Mutations in a minibinder against ScpB

The target is the SMC-Scp complex subunit ScpB from an Armatimonadota bacterium.

Target sequence: MEDRELSEVLEALLFASGEPVSLDRLIDATEEPRERVARVLEEMRAQPRGGLLVAEVAGGWMLCTRPEYAPFITRLLRVQPQRLSRAALETLAIIAYRQPITGPEIEAIRGVSIDGVLGTLLARGLVCEAGRKQAPGRPILYKTTEEFLRYLGIRDLAELPPLEE

Starting binder sequence: MSEEEKLYEKFVDLFNESANLMKAYFNTPNSPAGTLEEAGYGKPDPNDLDEMERVVEDLFEKGYYKEVLVLILQFIFVRVMKRR

Here is the predicted structure of the unmutated complex.
């Protein structure tokens, strides 16, 4: 199969999936060598295709609309905007950088109760329980999720900007 | 309201706007450039309010919503930790 044909097959597979597809699944579906599939995917990422582009998100590959067209798409489809409050964003930022972390530890940093905003973050799937800390009261530990990675559009937590000492 | 507080509120708004623009449908658009360095920026200092504002506004105008989100998340964390 020529590289052009492989690129068209991969585009069709990513379109049909509608969610990120792992490299291993794409290799299995095309029956092509790993090195070849990976190379063609990278070439596709480098060359946007009309109103679409190929991206690597949350450990998989997907076909996306180009970000500059998001306002048109939002207007066409009337997607209802969602908003995190300042308090929810502060709590999310603490979890992102200090995970695994307990509710009391987050409250100590913020100086206020976080029950409501933590509930919002849990309900939206941006954070989840990561066990309990070996401490009095056995408080719940929290971490970010795969949905958090999709929410930011990052591959993994290493894409968060590092903190300076 | 101080300049820092005005910027903080602006960044909360830009974060939410960027997240919503990224979320259009079940597909999450990614920045064409990928990283800050590929977009032609060094790593801005989250303590330099003027640099952060300039870089974040420019990235938002160019559609680099991933970079906007991660920079604002870092900025919020740094500000929260300073208040301790």
């Amino acid at each position: 199969m020529e590289d052009r044909e492989l690129s068209e097959v991969l585009e069709a597979l990513l379109f049909a999936s509608g969610e990120p597809v792992s490299l291993d699944r794409l290799i299995d579906a095309t029956e092509e060598p790993r090195e070849r599939v990976a190379r063609v995917l990278e070439e596709m990422r480098a060359q946007p295709r009309g109103g679409l582009l190929v991206a690597e998100v949350a450990g998989g590959w997907m076909l996306c609309t180009r970000p500059e067209y998001a306002p048109f798409i939002t207007r066409l489809l009337r997607v209802q905007p969602q908003r995190l409050s300042r308090a929810a964003l502060e709590t999310l930022a603490i979890i992102a950088y200090r995970q695994p972390i307990t509710g009391p530890e987050i409250e100590a940093i913020r100086g206020v109760s976080i029950d409501g905003v933590l509930g919002t973050l849990l309900a939206r799937g941006l954070v989840c329980e990561a066990g309990r800390k070996q401490a009095p009261g056995r408080p719940i530990l929290y971490k970010t999720t795969e949905e958090f990675l999709r929410y930011l559009g990052i591959r993994d937590l290493a894409e968060l900007p590092p903190l300076e000492e | 309201m101080s300049e820092e507080e005005k910027l903080y509120e602006k960044f909360v708004d830009l974060f939410n706007e960027s997240a919503n623009l990224m979320k259009a449908y079940f597909n999450t658009p990614n920045s064409p450039a990928g990283t800050l360095e590929e977009a032609g920026y060094g790593k801005p200092d989250p303590n330099d309010l003027d640099e952060m504002e300039r870089v974040v506004e420019d990235l938002f105008e160019k559609g680099y919503y991933k970079e906007v989100l991660v920079l604002i998340l870092q900025f919020i964390f740094v500000r929260v930790m300073k208040r301790r």

All structures and binding outcomes here are computed predictions rather than measurements.

1. The starting binder is our first working design, against which a mutant is compared. M81L changes a methionine in binder helix 4 that rests against target I109. On this prediction, M81L would make binding no different. The leucine only grazes target R98 and I109, and elsewhere binder L21 loses contact with target P71. Close packing at position 81 probably contributes little, since a shorter, branched side chain serves as well. We keep M81.

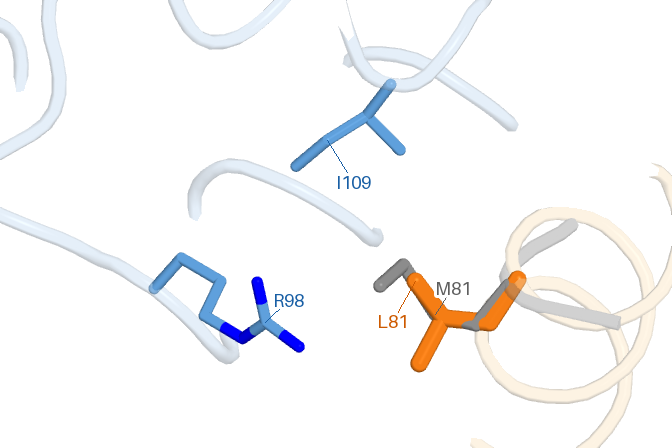
M81L beside target R98 and I109, with the old side chain in gray, the new one in orange and target residues in blue. Throughout, dashed lines are the polar contacts of just the one model drawn; the text counts only contacts that most of the models share.

2. F77M replaces an aromatic ring in binder helix 4 that lies against target A93, I94, Y97, R98 and L163. The binder bearing F77M is predicted to perform like the working design. Methionine reaches the same target residues, although binder L21, Y25 and Y65 lose their respective contacts with target P71, L77 and P67. A flexible hydrophobic chain can apparently stand in for the ring on this largely nonpolar patch. F77 stays.

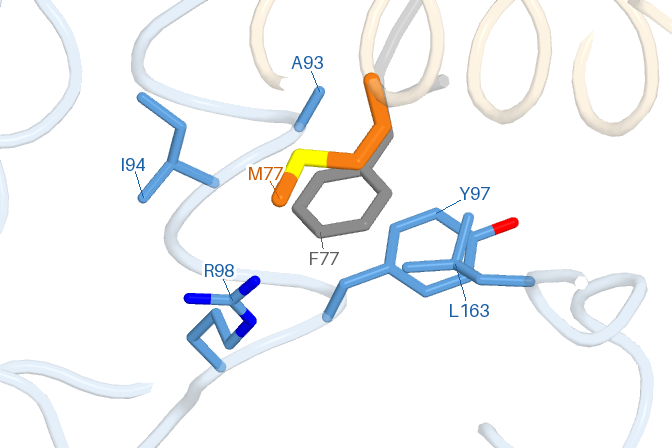
F77M among target A93, I94, Y97, R98 and L163.

3. R83K alters binder R83, in helix 4, which forms a salt bridge with target E90 but also sits near the positive charges of target R86 and R110. With R83K, predicted binding comes out about equal to that of the working design. Lysine gives up the bridge and remains near target R86, while binder A24 loses contact with target I73. Attraction and repulsion may roughly cancel at this site, leaving little to lose. The mutation is set aside.

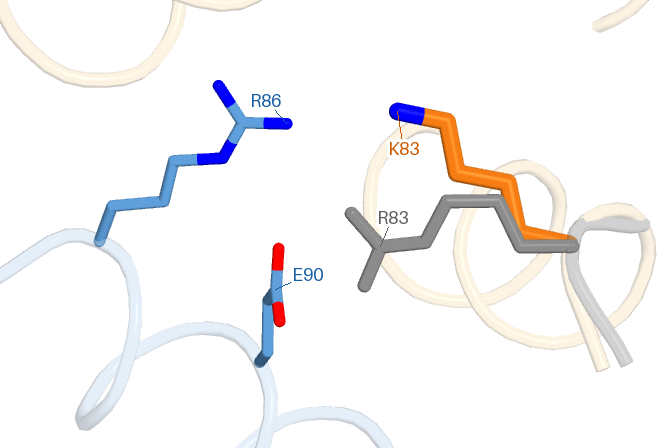
Binder R83K with target R86 and E90.

4. F77S puts a small polar residue in place of the helix 4 ring that covers target A93, I94, Y97, R98 and L163. According to the prediction, this would leave binding much the same. Serine touches only target Y97 and L163. Binder L73 picks up target Y97, and binder M81 picks up target I94 and R98, while some other contacts disappear, including the bridge from binder R83 to target E90. The neighbors may be compensating for the missing ring. The working design is unchanged.

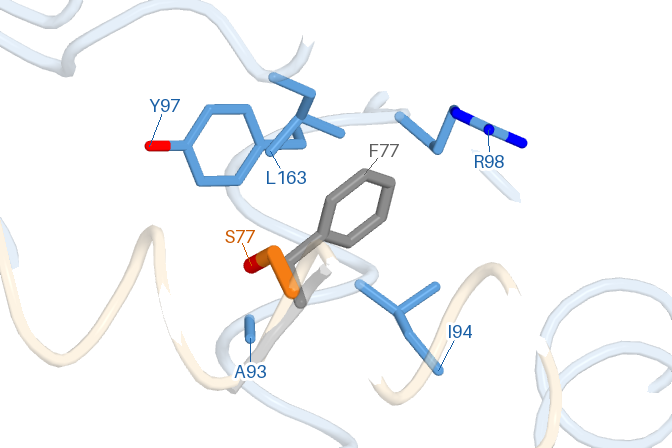
F77S with target A93, I94, Y97, R98 and L163.

5. V78A shortens a valine in binder helix 4 that has no lasting contact with the target. The binder carrying it performs like the working design in the prediction. Alanine now sits against target L163, and binder Q74 meets target Y97. These additions probably bury too little surface to matter, so a new contact need not mean a better design. We keep V78.

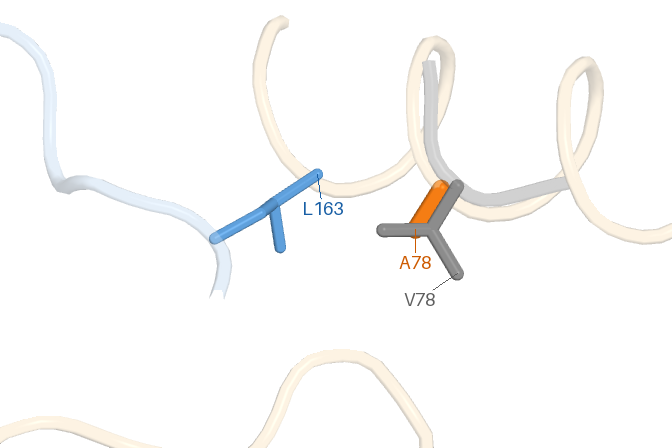
V78A beside target L163.

6. T28S removes a methyl group from a binder loop residue that only brushes target C64 and G153. With T28S, computed binding is about level with the working design. Serine lies against target M62 instead. This looks like an exchange of one marginal contact for another, and T28 is retained.

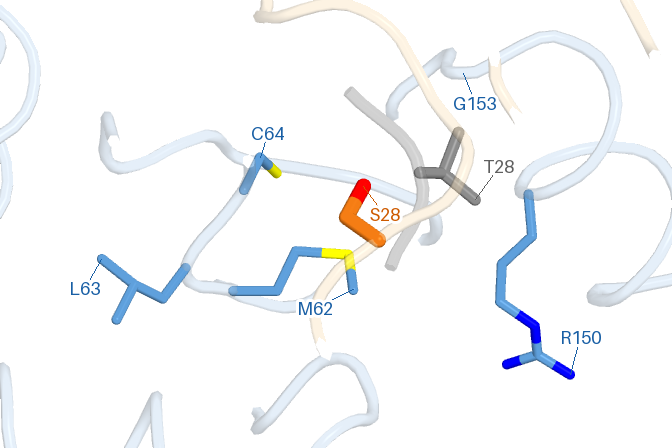
T28S near target M62, C64 and G153.

7. I76V+V78I changes two residues in binder helix 4, where I76 presses on target L89, E90 and A93 and V78 has no consistent target partner. On this prediction, the pair would make no difference to binding. V76 holds the same partners as the isoleucine, and I78 just reaches target L163. Both mutations preserve a branched hydrophobic side chain, which likely explains the tolerance, though their separate effects are unknown. Neither is carried forward.

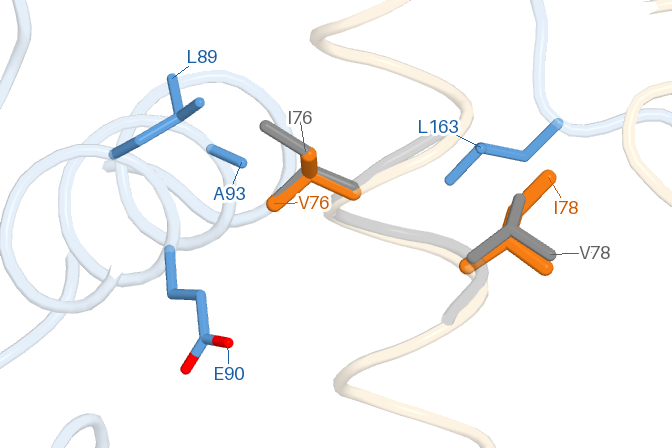
I76V+V78I with target L89, E90, A93 and L163.

8. R83M removes the charge from binder R83, the helix 4 residue paired with target E90 and close to target R86 and R110. The binder bearing R83M is expected to match the working design. Methionine makes no persistent target contact, so the salt bridge and the repulsion vanish together. As with the lysine in mutant 3, this suggests that the arginine brings little net benefit. The working design stands.

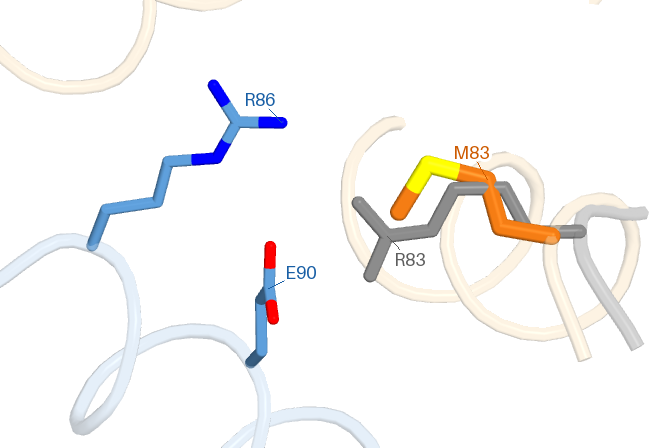
Binder R83M with target R86 and E90.

9. T28S+F77V combines a change in the binder loop, where T28 skims target C64 and G153, with one in helix 4, where F77 contacts target A93, I94, Y97, R98 and L163. With both, modelled binding comes out about equal to that of the working design. S28 lightly touches target A55 and G153, and V77 keeps only target A93 and Y97. Binder N20, V70 and L73 gain packing against target Q82, L160 and Y97, respectively. Since methionine, serine and valine are all tolerated at position 77, its ring seems less important than its broad contact suggests. Neither mutation is kept.

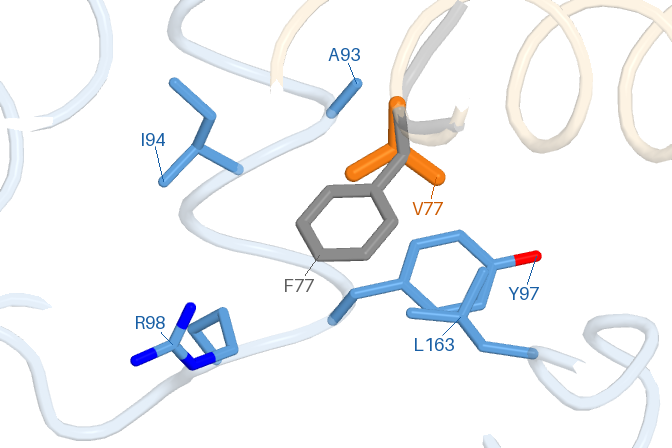
F77V among target A93, I94, Y97, R98 and L163.

10. Y25G removes the side chain of a binder loop tyrosine that leans on target L77. On this prediction, Y25G would make binding stronger. The glycine backbone forms hydrogen bonds with target T65, including one from backbone to backbone, while binder L21 and A24 lose their packing on target P71 and I73. Glycine takes little room and allows unusual backbone angles, which probably lets the loop approach the target strand that carries T65. This mutant becomes the working design.

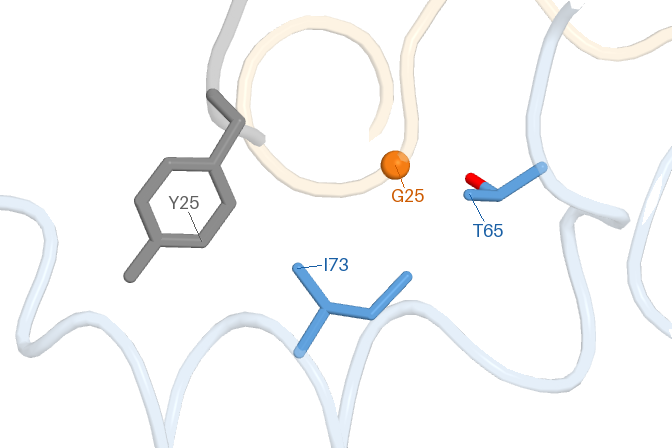
Y25G near target T65 and I73, with the old binder laid onto the new pose.

11. F26V changes the next residue in the binder loop, a phenylalanine in faint contact with target C64 and T65. The binder bearing F26V is predicted to perform like the working design, which now includes G25. Valine makes a backbone hydrogen bond to target T65 and rests against target R66 and P67. The contacts do not explain why this closer fit brings no gain. The single mutation is not adopted.

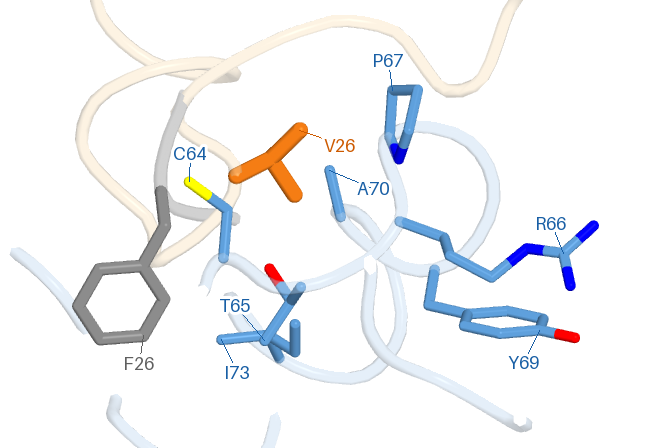
F26V near target C64, T65, R66 and P67.

12. F26V+G34E pairs the same loop mutation with one in binder helix 2. Beforehand, F26 grazes target C64 and T65, and G34 grazes target E159. With the pair, predicted binding comes out stronger than for the working design. V26 again bonds through its backbone to target T65, and it touches target P67 and A70, whereas E34 has no stable target contact. Binder N27 gains packing on target C64 and a backbone-to-backbone hydrogen bond with target T65, and binder L21 reaches target T74. Binder A24 and Y65 let go of target T74 and P67, and binder K66 loses its salt bridge to target E159. Because F26V alone is neutral, G34E appears to matter, either by itself or together with the valine. Glutamate favors a helix more than glycine does, so it may act indirectly by steadying helix 2 and positioning the loop. Both mutations enter the working design.

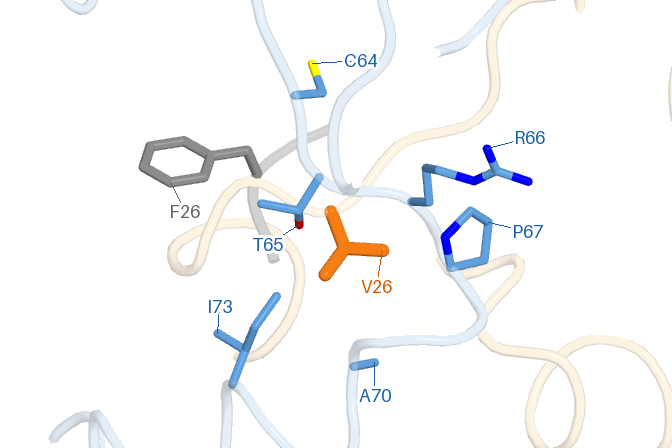
F26V with target C64, T65, P67 and A70.

13. A24L enlarges an alanine at the end of binder helix 1 that is only just in reach of target T65, I73 and L77. By this prediction, A24L would strengthen binding. Leucine nestles against target I73, T74, L77 and V79, although the backbone hydrogen bond from binder V26 to target T65 is lost. The likely reason is that leucine fills a mostly hydrophobic patch that a methyl group cannot cover. L24 joins the working design.

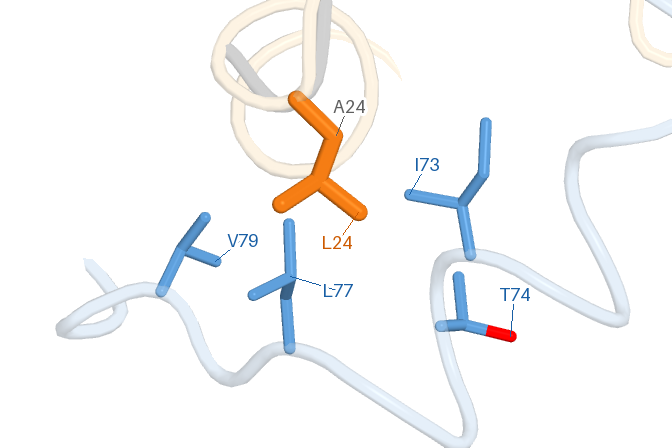
A24L among target I73, T74, L77 and V79.

14. E5D shortens a glutamate in binder helix 1 that forms a salt bridge with target R86. The binder with E5D is computed to do about as well as the working design. Aspartate keeps the charge but makes no regular contact with the target. The bridge may be dispensable because binder E9 also pairs with target R86. We keep E5.

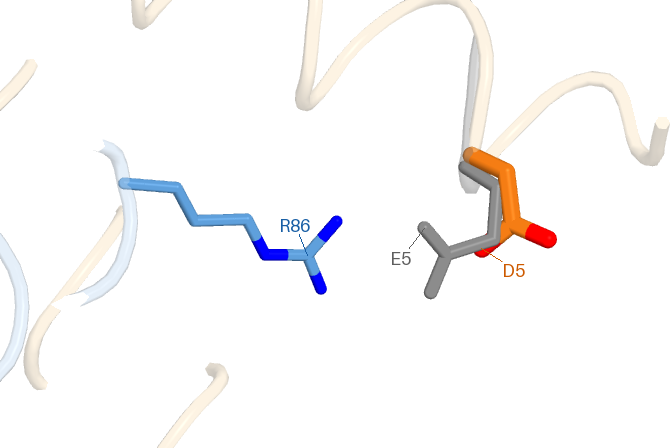
E5D beside target R86.

15. S31H places a bulkier ring at a binder loop serine that sits against target E159. With S31H, predicted binding comes out weaker than for the working design. Histidine forms a hydrogen bond to target R45, and binder K66 regains its bridge to target E159. Along helix 1, however, binder E9 loses its bridge to target R86, and binder N20 and K23 lose their hydrogen bonds to target Q82. Accommodating the ring may shift the binder enough that distant losses outweigh local gains. S31 stays.

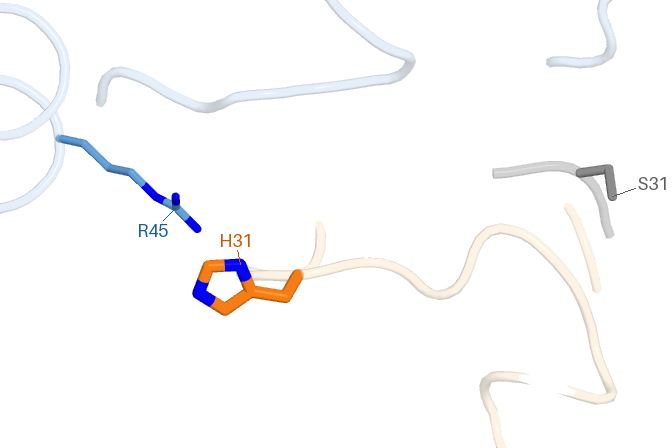
S31H near target R45, with the old binder laid onto the new pose.

16. V12I adds a carbon to a valine in binder helix 1 that lies against target R86 and L89. On this prediction, binding would be no different. Isoleucine keeps only target L89, binder Y8 loses its packing on target E90, and binder R84 is no longer close to the like charge of target R98. These small changes plausibly offset each other. V12 is retained.

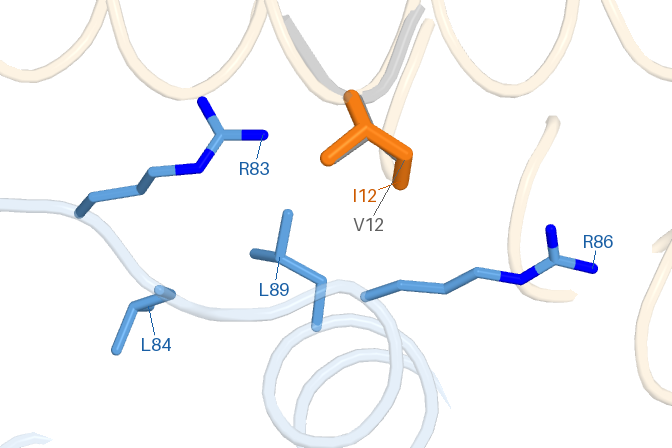
V12I near target R83, L84, R86 and L89.

17. M22S replaces a methionine in binder helix 1 that lightly touches target Y151, L152 and G153. The binder bearing M22S is predicted to perform like the working design. Serine retains only a glancing contact with target Y151. The methionine probably adds little to the interface, so shrinking it costs little. The mutation is not carried forward.

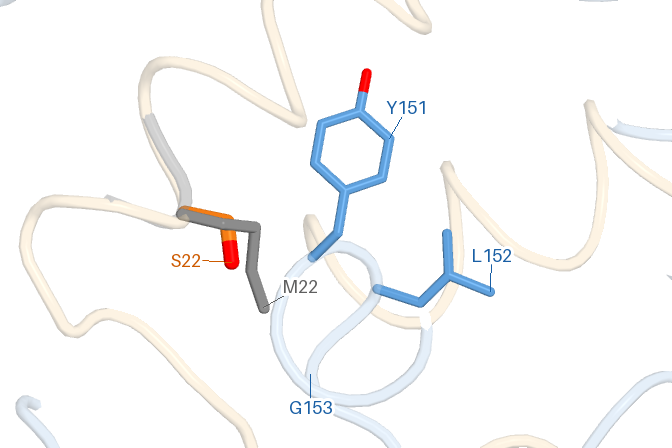
M22S near target Y151, L152 and G153.

The best design overall is mutant 13, which carries A24L+Y25G+F26V+G34E and is predicted to bind far better than the starting binder.

Final sequence: MSEEEKLYEKFVDLFNESANLMKLGVNTPNSPAETLEEAGYGKPDPNDLDEMERVVEDLFEKGYYKEVLVLILQFIFVRVMKRR

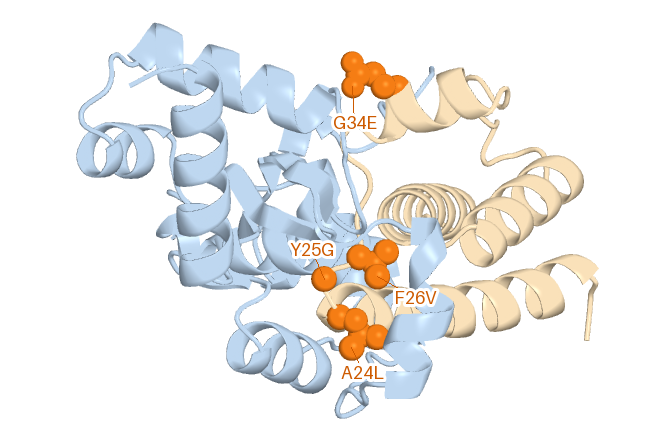
The final complex, with the target in pale blue, the binder in pale orange and the side chains that differ from the start as orange spheres.

What does ScpB want from a binder? The predictions favor a close fit at the end of binder helix 1 and in the following loop. Position 24 benefits from a larger hydrophobic side chain, leucine, against target I73, T74, L77 and V79. Position 25 favors glycine over tyrosine, with the backbones of binder G25 and N27 both bonding to target T65. Valine at 26 and glutamate at 34 are favored as a pair, even though the glutamate has no steady partner on the target.

Two binder helices supply most of the remaining modelled interface. In helix 1, nonpolar V12, F15 and A19 cover target L89, Y151 and L152, acidic E9 and D13 pair with target R86 and R83, and polar N16, N20 and K23 bond to the target loop at L84 and Q82. In helix 4, hydrophobic L69, L73, I76, F77 and V80 lie over a surface that includes target A93, I94, F148 and L152. Most of these binder positions are not varied here, so their needs are inferred from contacts alone.

Binder positions 5, 12, 22, 28, 76, 77, 78, 81 and 83 accept the substitutions tried with no clear predicted gain or loss. The predictions argue against tyrosine at 25 and histidine at 31, and they suggest avoiding a new loop contact that comes at the cost of the polar contacts along helix 1.